# A nanobody against a flavin reductase, swap by swap

A histidine, flanked by a proline and an asparagine, marks one loop of our target, a flavin reductase from Micromonosporaceae. Its ring can both pack against a partner and form hydrogen bonds.

Target sequence, possibly one domain of the protein: MTSQIHVALRPLWLCRACAAPWPCANARLTLLAEYRDSHVALSIYLAGLLYDAVEDLYRLDPHNAPKPAALHERFLGWAAPRAPRPHPTD

Starting nanobody: QVQLVESGGGLVQPGGSLRLSCAASGFTFSDYNMYWVRQPPGKGLEWVSGIRSRDGKTIYADSVEGRFTIIRDNDKKMVYLQMTSLKTEDTAVYYCAKGSNEDGILTLSYEGQGTQVTVSS

Predicted starting complex, target first:
């Protein structure tokens, strides 16, 4: 019925399609396209998911839970309106 | 290196039972949380269950809680999934997975071939 989609596998927060840490590269591209008209709405949506991920990953293993700053970068760092290119030359 | 070998799958009728096994090698088994994930036909991965290394605490997806039991044996380096009251929705390839948490990021390693479970009347 539906095509394969790159959504989070809770409570592990891996991609259900490719098993990379979510949001994976494909999920990021899809979200940027879906939210091309409102980066604020995308940021609000991702912030809500970040709170869910913090709780889920802490419940799975409190002693090895990712640091909140690392999760913040993972969920929100790529969605910033401007990011410098890491490799300006080819 | 890391090897995970799943077995115990098969064809079973609804309401039936199966026990899946996972033999692990190539890492210090007792240091890592272990998980079962599954892939139903034509769908993406679904998480099934996990068991913590430190204290053996178990956690289950809502869809399998009360029907499935995850068990680990650190001496034999084995993980099991005891499945009861099986439903057609449980049809999938089941994979055993090693959980790693490096730099604060959880990743799963699942490199076995998986074991097919088919629940059909």
């Amino acid at each position: 019925m539906t095509s394969q989609i790159h959504v989070a596998l809770r409570p592990l927060w891996l991609c259900r399609a490719c098993a990379a840490p979510w949001p994976c590269a494909n999920a990021r591209l899809t979200l940027l396209a879906e939210y091309r008209d409102s980066h604020v709405a995308l940021s609000i949506y991702l912030a809500g998911l970040l709170y869910d991920a913090v709780e889920d990953l802490y419940r799975l293993d409190p002693h090895n839970a990712p640091k909140p700053a690392a999760l913040h970068e993972r969920f929100l760092g790529w969605a910033a309106p401007r990011a410098p290119r890491p490799h300006p030359t080819d | 290196q890391v090897q995970l070998v799943e077995s115990g799958g098969g064809l079973v009728q609804p309401g039936g039972s199966l026990r899946l096994s996972c033999a692990a090698s190539g890492f210090t088994f007792s240091d890592y949380n272990m998980y079962w994930v599954r892939q139903p036909p034509g769908k993406g991965l679904e998480w099934v269950s996990g068991i913590r290394s430190r204290d053996g605490k178990t956690i289950y997806a809502d869809s399998v809680e009360g029907r499935f039991t995850i068990i680990r044996d650190n001496d034999k380096k084995m993980v099991y999934l005891q499945m009861t009251s099986l439903k057609t929705e449980d049809t999938a390839v089941y994979y055993c997975a090693k959980g790693s948490n490096e730099d604060g990021i959880l990743t799963l390693s699942y490199e076995g071939q998986g074991t097919q479970v088919t629940v059909s009347s």

Every structure here is computed, and each swap's effect is inferred from how a model rates the predicted interface, with nothing measured. Each step modifies the incumbent, the best design so far. Numbering runs sequentially along each chain, without an antibody scheme, and residues belong to the binder unless marked as the target's.

## Position 52 and the CDR3 loop

Step 1 pairs R52K in CDR2, the second binding loop, with G104A in CDR3. The starting design has no reliable placement on the target, so its residues have no assignable contacts. Per the model, the pair probably lowers affinity. Lysine keeps the charge and alanine restricts the backbone, but the variant is also unplaced, leaving the cause unknown.

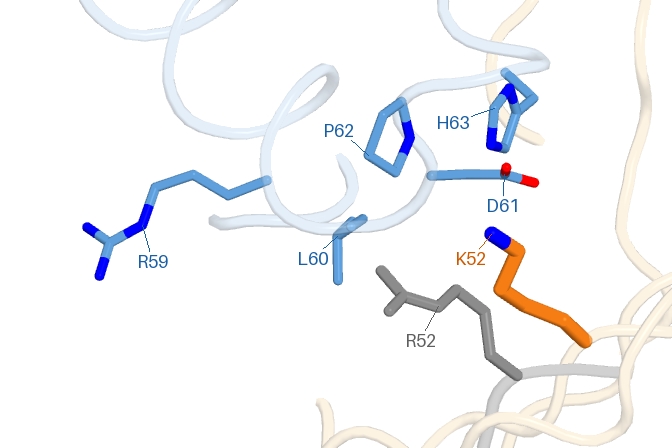
R52K beside target residues R59 to H63, with the old side chain gray, the new one orange and the target's residues blue. Only one of the repeated predictions is pictured each time, with dashes for its possible hydrogen bonds; a bond that most other predictions lack is treated as absent in the text.

Step 2 combines R52T, which removes a charge, with I105P, which constrains CDR3. When these enter the incumbent, predicted binding declines. No dependable complex emerges to explain why.

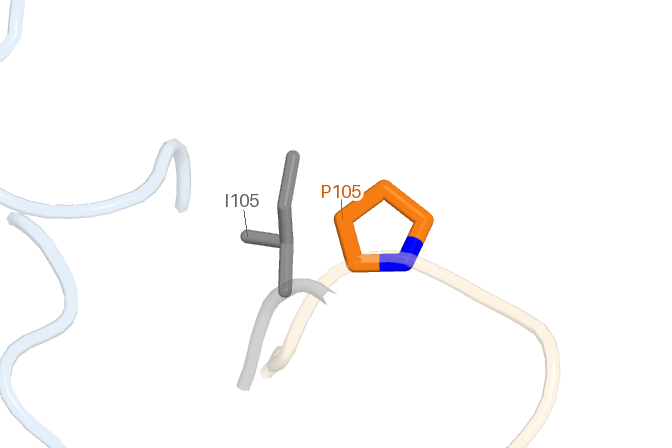
I105P, with no target residue near enough to draw.

Step 3 makes Y35K just after CDR1, along with L106A and Y110R in CDR3. This variant seems, in the model, to bind less strongly than the incumbent. It trades two aromatic rings for positive charges, and its position stays uncertain.

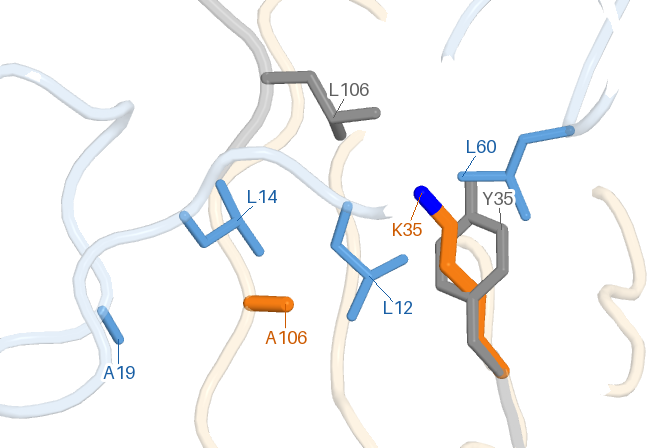
L106A and Y35K with target L12, L14, A19 and L60.

In step 4, R52L makes one position hydrophobic while L106S makes another polar. The variant is predicted to be affinity-lowering, again without trustworthy contacts to interpret.

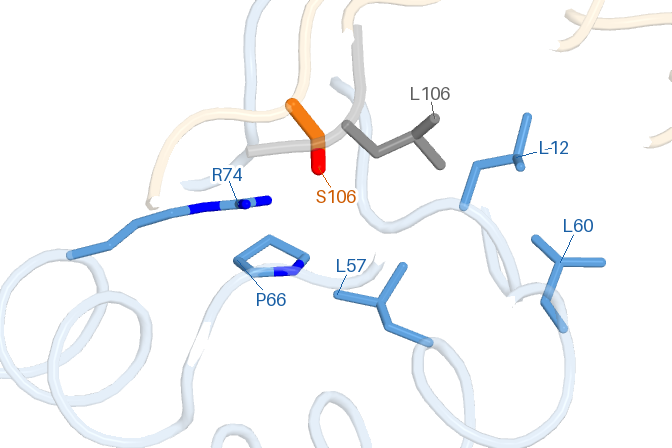
L106S with target L12, L57, L60, P66 and R74.

Step 5 puts an acid and an aromatic ring into CDR3 through N101E and L106Y. Under these swaps, interaction with the target is expected to be disfavoured. Either could be responsible.

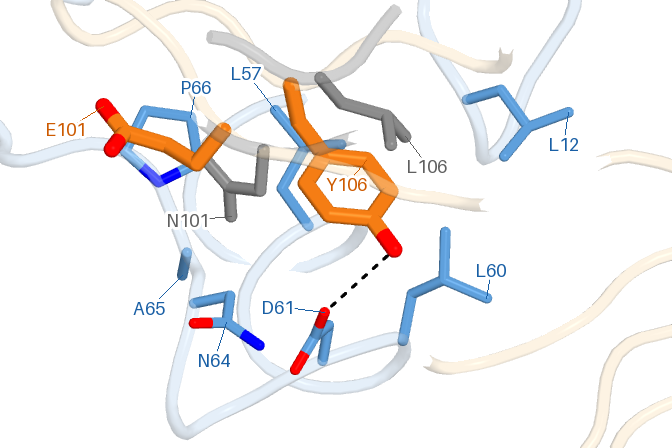
L106Y and N101E with target residues including L12, L57 and D61.

## Along CDR2 and CDR3

Step 6 shortens two side chains in and beside CDR2, with R54T and I59V. The model suggests that this lowers affinity, and it still cannot settle where the binder sits.

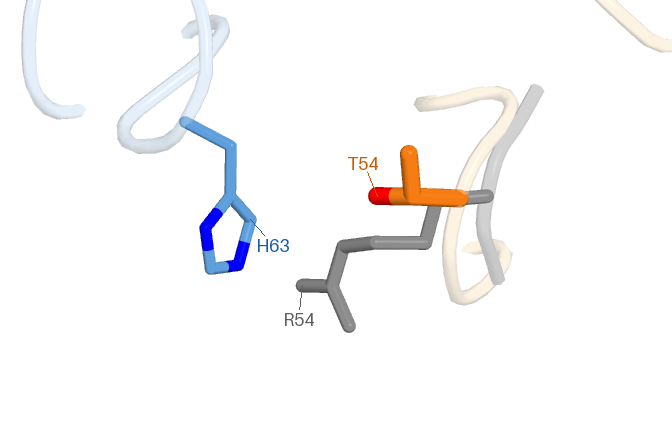
R54T beside target H63.

Step 7 enlarges CDR3 side chains with G104K, L106F and L108F. Once they are introduced, computed binding declines. The added aromatic surface yields no well-defined interface.

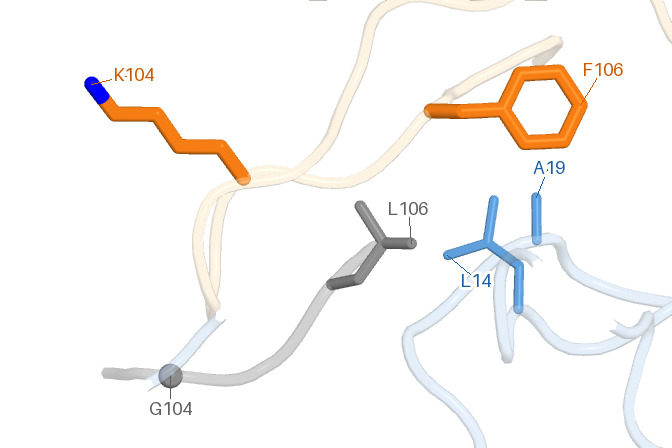
L106F and G104K with target L14 and A19.

Step 8 joins two swaps seen before, R52L and L108F. The variant is predicted to bind less strongly than the incumbent, and its docking remains unresolved.

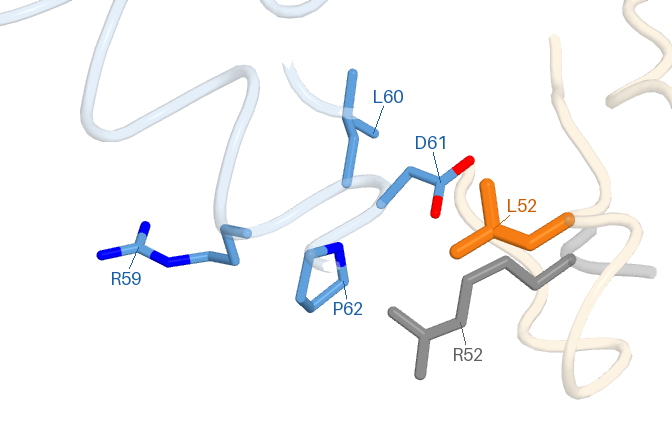
R52L with target R59, L60, D61 and P62.

Step 9 replaces a ring with a flexible chain through Y35M and trims the arginine through R52S. The model classes the pair as affinity-lowering, with no clear structural reason. The starting design is still the incumbent.

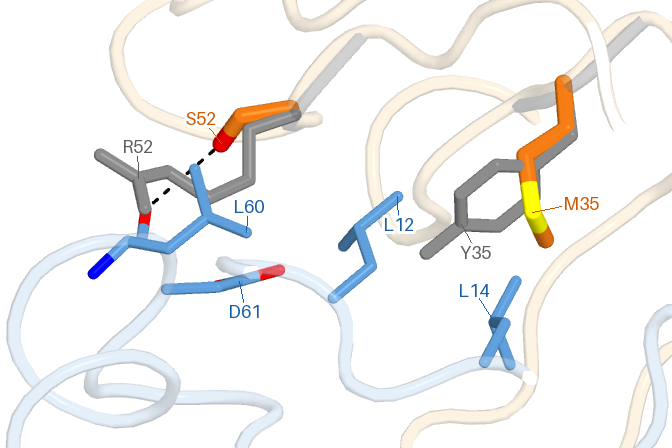
R52S and Y35M with target L12, L14, L60 and D61.

Step 10 combines R54K in CDR2 with N101W and Y110R in CDR3, replacing residues whose contacts are unknown. Under this variant, interaction is predicted to be strongly favoured, and all three swaps are carried forward.

The binder now has a definite placement. W101 lies against target L57, D61, N64, A65 and P66 and forms a hydrogen bond with target D61. K54 rests against target H63, the loop histidine, while R110 makes no consistent contact. Tryptophan offers a broad face and a hydrogen-bond donor, which plausibly suits this partly hydrophobic, partly polar patch. Because the swaps arrive together, however, none can take sole credit.

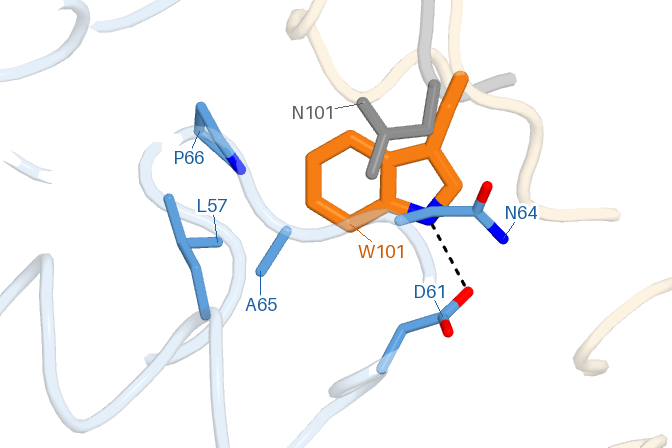
N101W with target L57, D61, N64, A65 and P66.

## The target's histidine loop and L12

Step 11 makes R52L, K54R and L106S. In the incumbent, R52 hydrogen-bonds to the backbone of target R59 and leans on target L60 and P62. K54 touches target H63, and L106 touches target L12. Per the model, these swaps probably lower affinity sharply, and they are dropped.

The binder shifts. L52 keeps only target L60, S106 has no stable partner, and R54 adds a hydrogen bond to its packing with target H63. W101 loses its hydrogen bond, while I59 and I105 lose target R59 and P21, respectively. Framework residue L45 gains a backbone hydrogen bond with target R16 and packing against target R16 and A19. The losses apparently outweigh these gains, perhaps partly because leucine cannot donate arginine's side-chain hydrogen bonds and serine offers little hydrophobic surface.

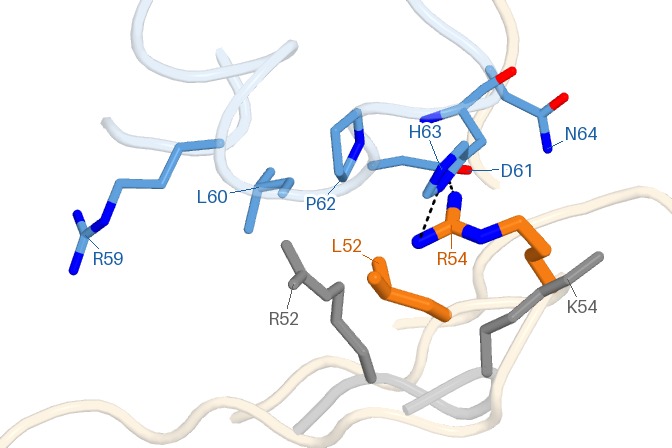
R52L and K54R with target residues R59 to N64.

Step 12 tries R52L, T58I and W101I. R52 and W101 both engage the histidine loop and the helix before it, whereas T58 has no regular partner. When the three enter the incumbent, predicted binding declines steeply. The model can no longer place the binder with confidence. A likely contributor is that the side chains at 52 and 101 lose their hydrogen-bonding ability together.

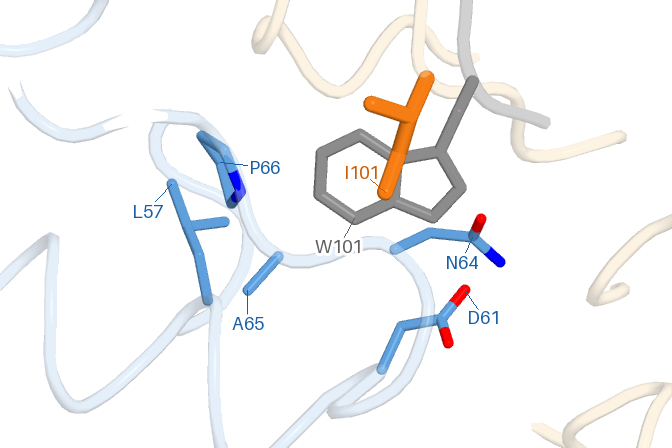
W101I with target L57, D61, N64, A65 and P66.

Step 13 brings R52Q, W101R and L106Y, changing the same two loop contacts and the leucine against target L12. In the model, the variant seems to bind far less strongly than the incumbent. Its placement is uncertain, so the cause cannot be traced, though disturbing three contacting residues at once may be too much.

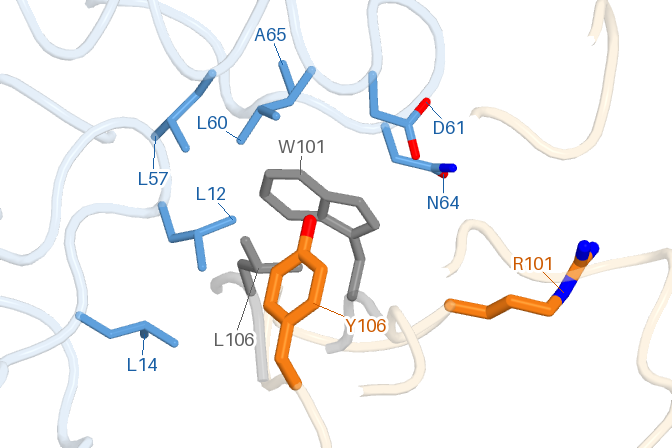
W101R and L106Y with target residues including L12, L57 and D61.

Step 14 introduces N33R in CDR1 and G104R in CDR3. N33 hydrogen-bonds to target D61, and G104 only grazes target P66. The pair is predicted to be strongly affinity-lowering, and no reliable complex remains. Arginine might look like a natural partner for an aspartate, but these long side chains may not fit where asparagine and glycine do.

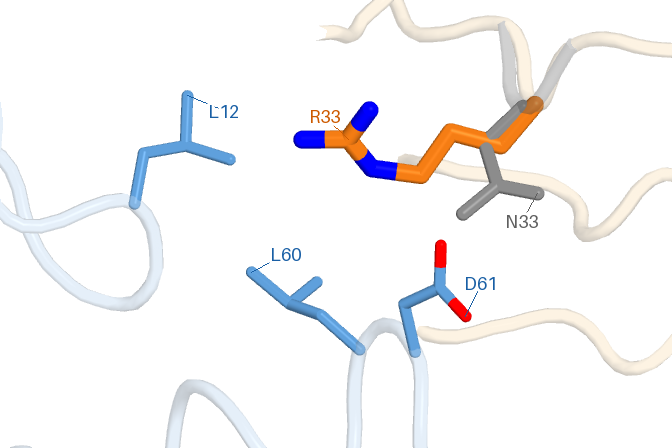
N33R with target L12, L60 and D61.

## CDR3 positions 101 to 106

Step 15 makes I105M and L106Y, where the old residues meet target P21 and L12, respectively. Under this variant, interaction is expected to be heavily disfavoured. The docking again becomes doubtful. These nonpolar contacts may prefer compact side chains to a flexible methionine or a bulky tyrosine.

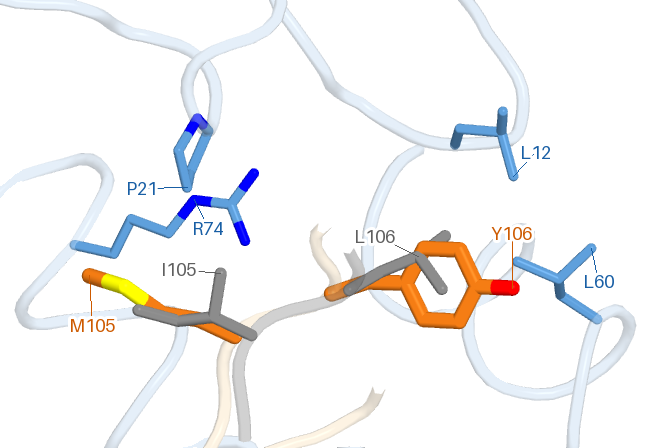
L106Y and I105M with target L12, P21, L60 and R74.

Step 16 applies K54R and W101N, restoring the starting residues at the contacts with target H63 and the patch around target D61. The model indicates that affinity probably falls a long way, so the step 10 design remains the incumbent.

R54 still meets target H63, but N101 merely brushes target N64. R52, I59 and L108 lose their packing against target P62, R59 and L12, respectively, while L45 again picks up target R16 and A19. Only Y110R separates this variant from the start, so that swap alone cannot reproduce the gain of step 10. Position 54, position 101 or both must contribute.

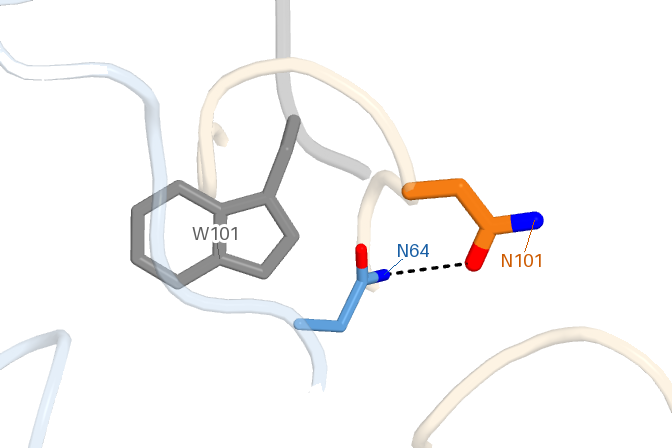
W101N beside target N64.

Step 17 pairs W101K with L106P, replacing the tryptophan spread over target L57, D61 and N64 to P66, and the leucine on target L12. When these enter the incumbent, predicted binding improves, and both are kept.

The binder shifts, leaving K101 in only glancing contact with target K67, while P106 keeps target L12. N33 now also packs against target D61, and L45 gains packing and a backbone hydrogen bond with target R16. I59 loses target R59, and L108 loses target L12. Proline may stiffen CDR3 in a useful shape while preserving a hydrophobic contact, making tryptophan dispensable. That is an inference, since neither swap is isolated. The contacts do not fully explain the gain, as L45 also reaches target R16 in two losing variants.

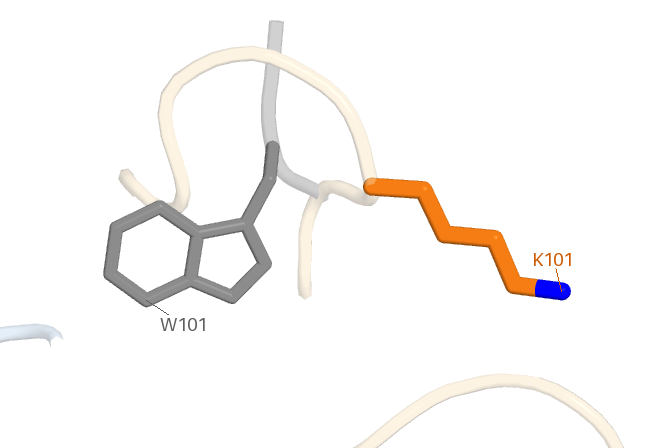
W101K, with no target residue near enough to draw.

## The whole interface

The best design overall comes from step 17 and carries R54K, N101K, L106P and Y110R relative to the start. It is predicted to bind far better than the starting nanobody, with a confidently modelled interface.

Final sequence: QVQLVESGGGLVQPGGSLRLSCAASGFTFSDYNMYWVRQPPGKGLEWVSGIRSKDGKTIYADSVEGRFTIIRDNDKKMVYLQMTSLKTEDTAVYYCAKGSKEDGIPTLSREGQGTQVTVSS

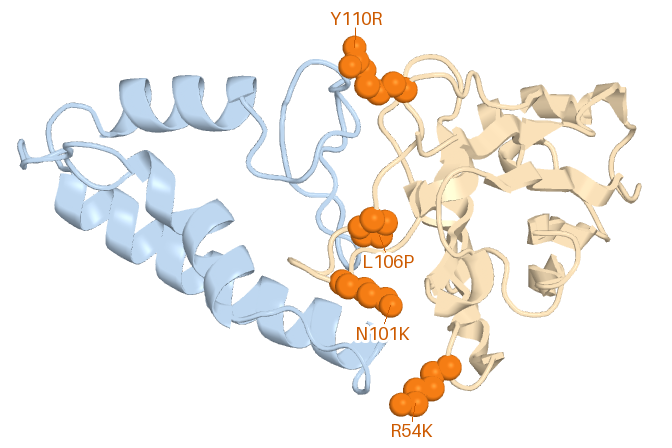
The final complex, with the target pale blue, the binder pale orange and side chains that differ from the start as orange spheres.

The predictions favour hydrophobic cover for the target's N-terminal loop. Y35, W47 and P106 gather around target L12, with W47 also on target P11, and I105 meets target W13, L14, P21 and L71. L45 lies against target R16 and A19 and hydrogen-bonds to that arginine through its backbone.

Around the histidine loop, they favour mostly polar partners. N33 hydrogen-bonds to target D61, R52 bonds to the backbone of target R59 and L60, and K54 rests on target H63, while I59 adds nonpolar packing on target L60. Two acids answer the positive charges beyond: E102 forms a salt bridge and a backbone hydrogen bond with target K67, and D103 forms a salt bridge with target R74 while touching target A70 and L71. Neither acid is varied, so their roles rest on the modelled structure alone.

Position 101 appears to depend on context, with tryptophan favoured alongside L106 and lysine alongside P106. The predictions argue against replacing R52 or I105, enlarging N33 or G104, or putting alanine, serine or an aromatic ring at 106. Each of those warnings comes from combined swaps, so it is firmer for the combination than for any single residue.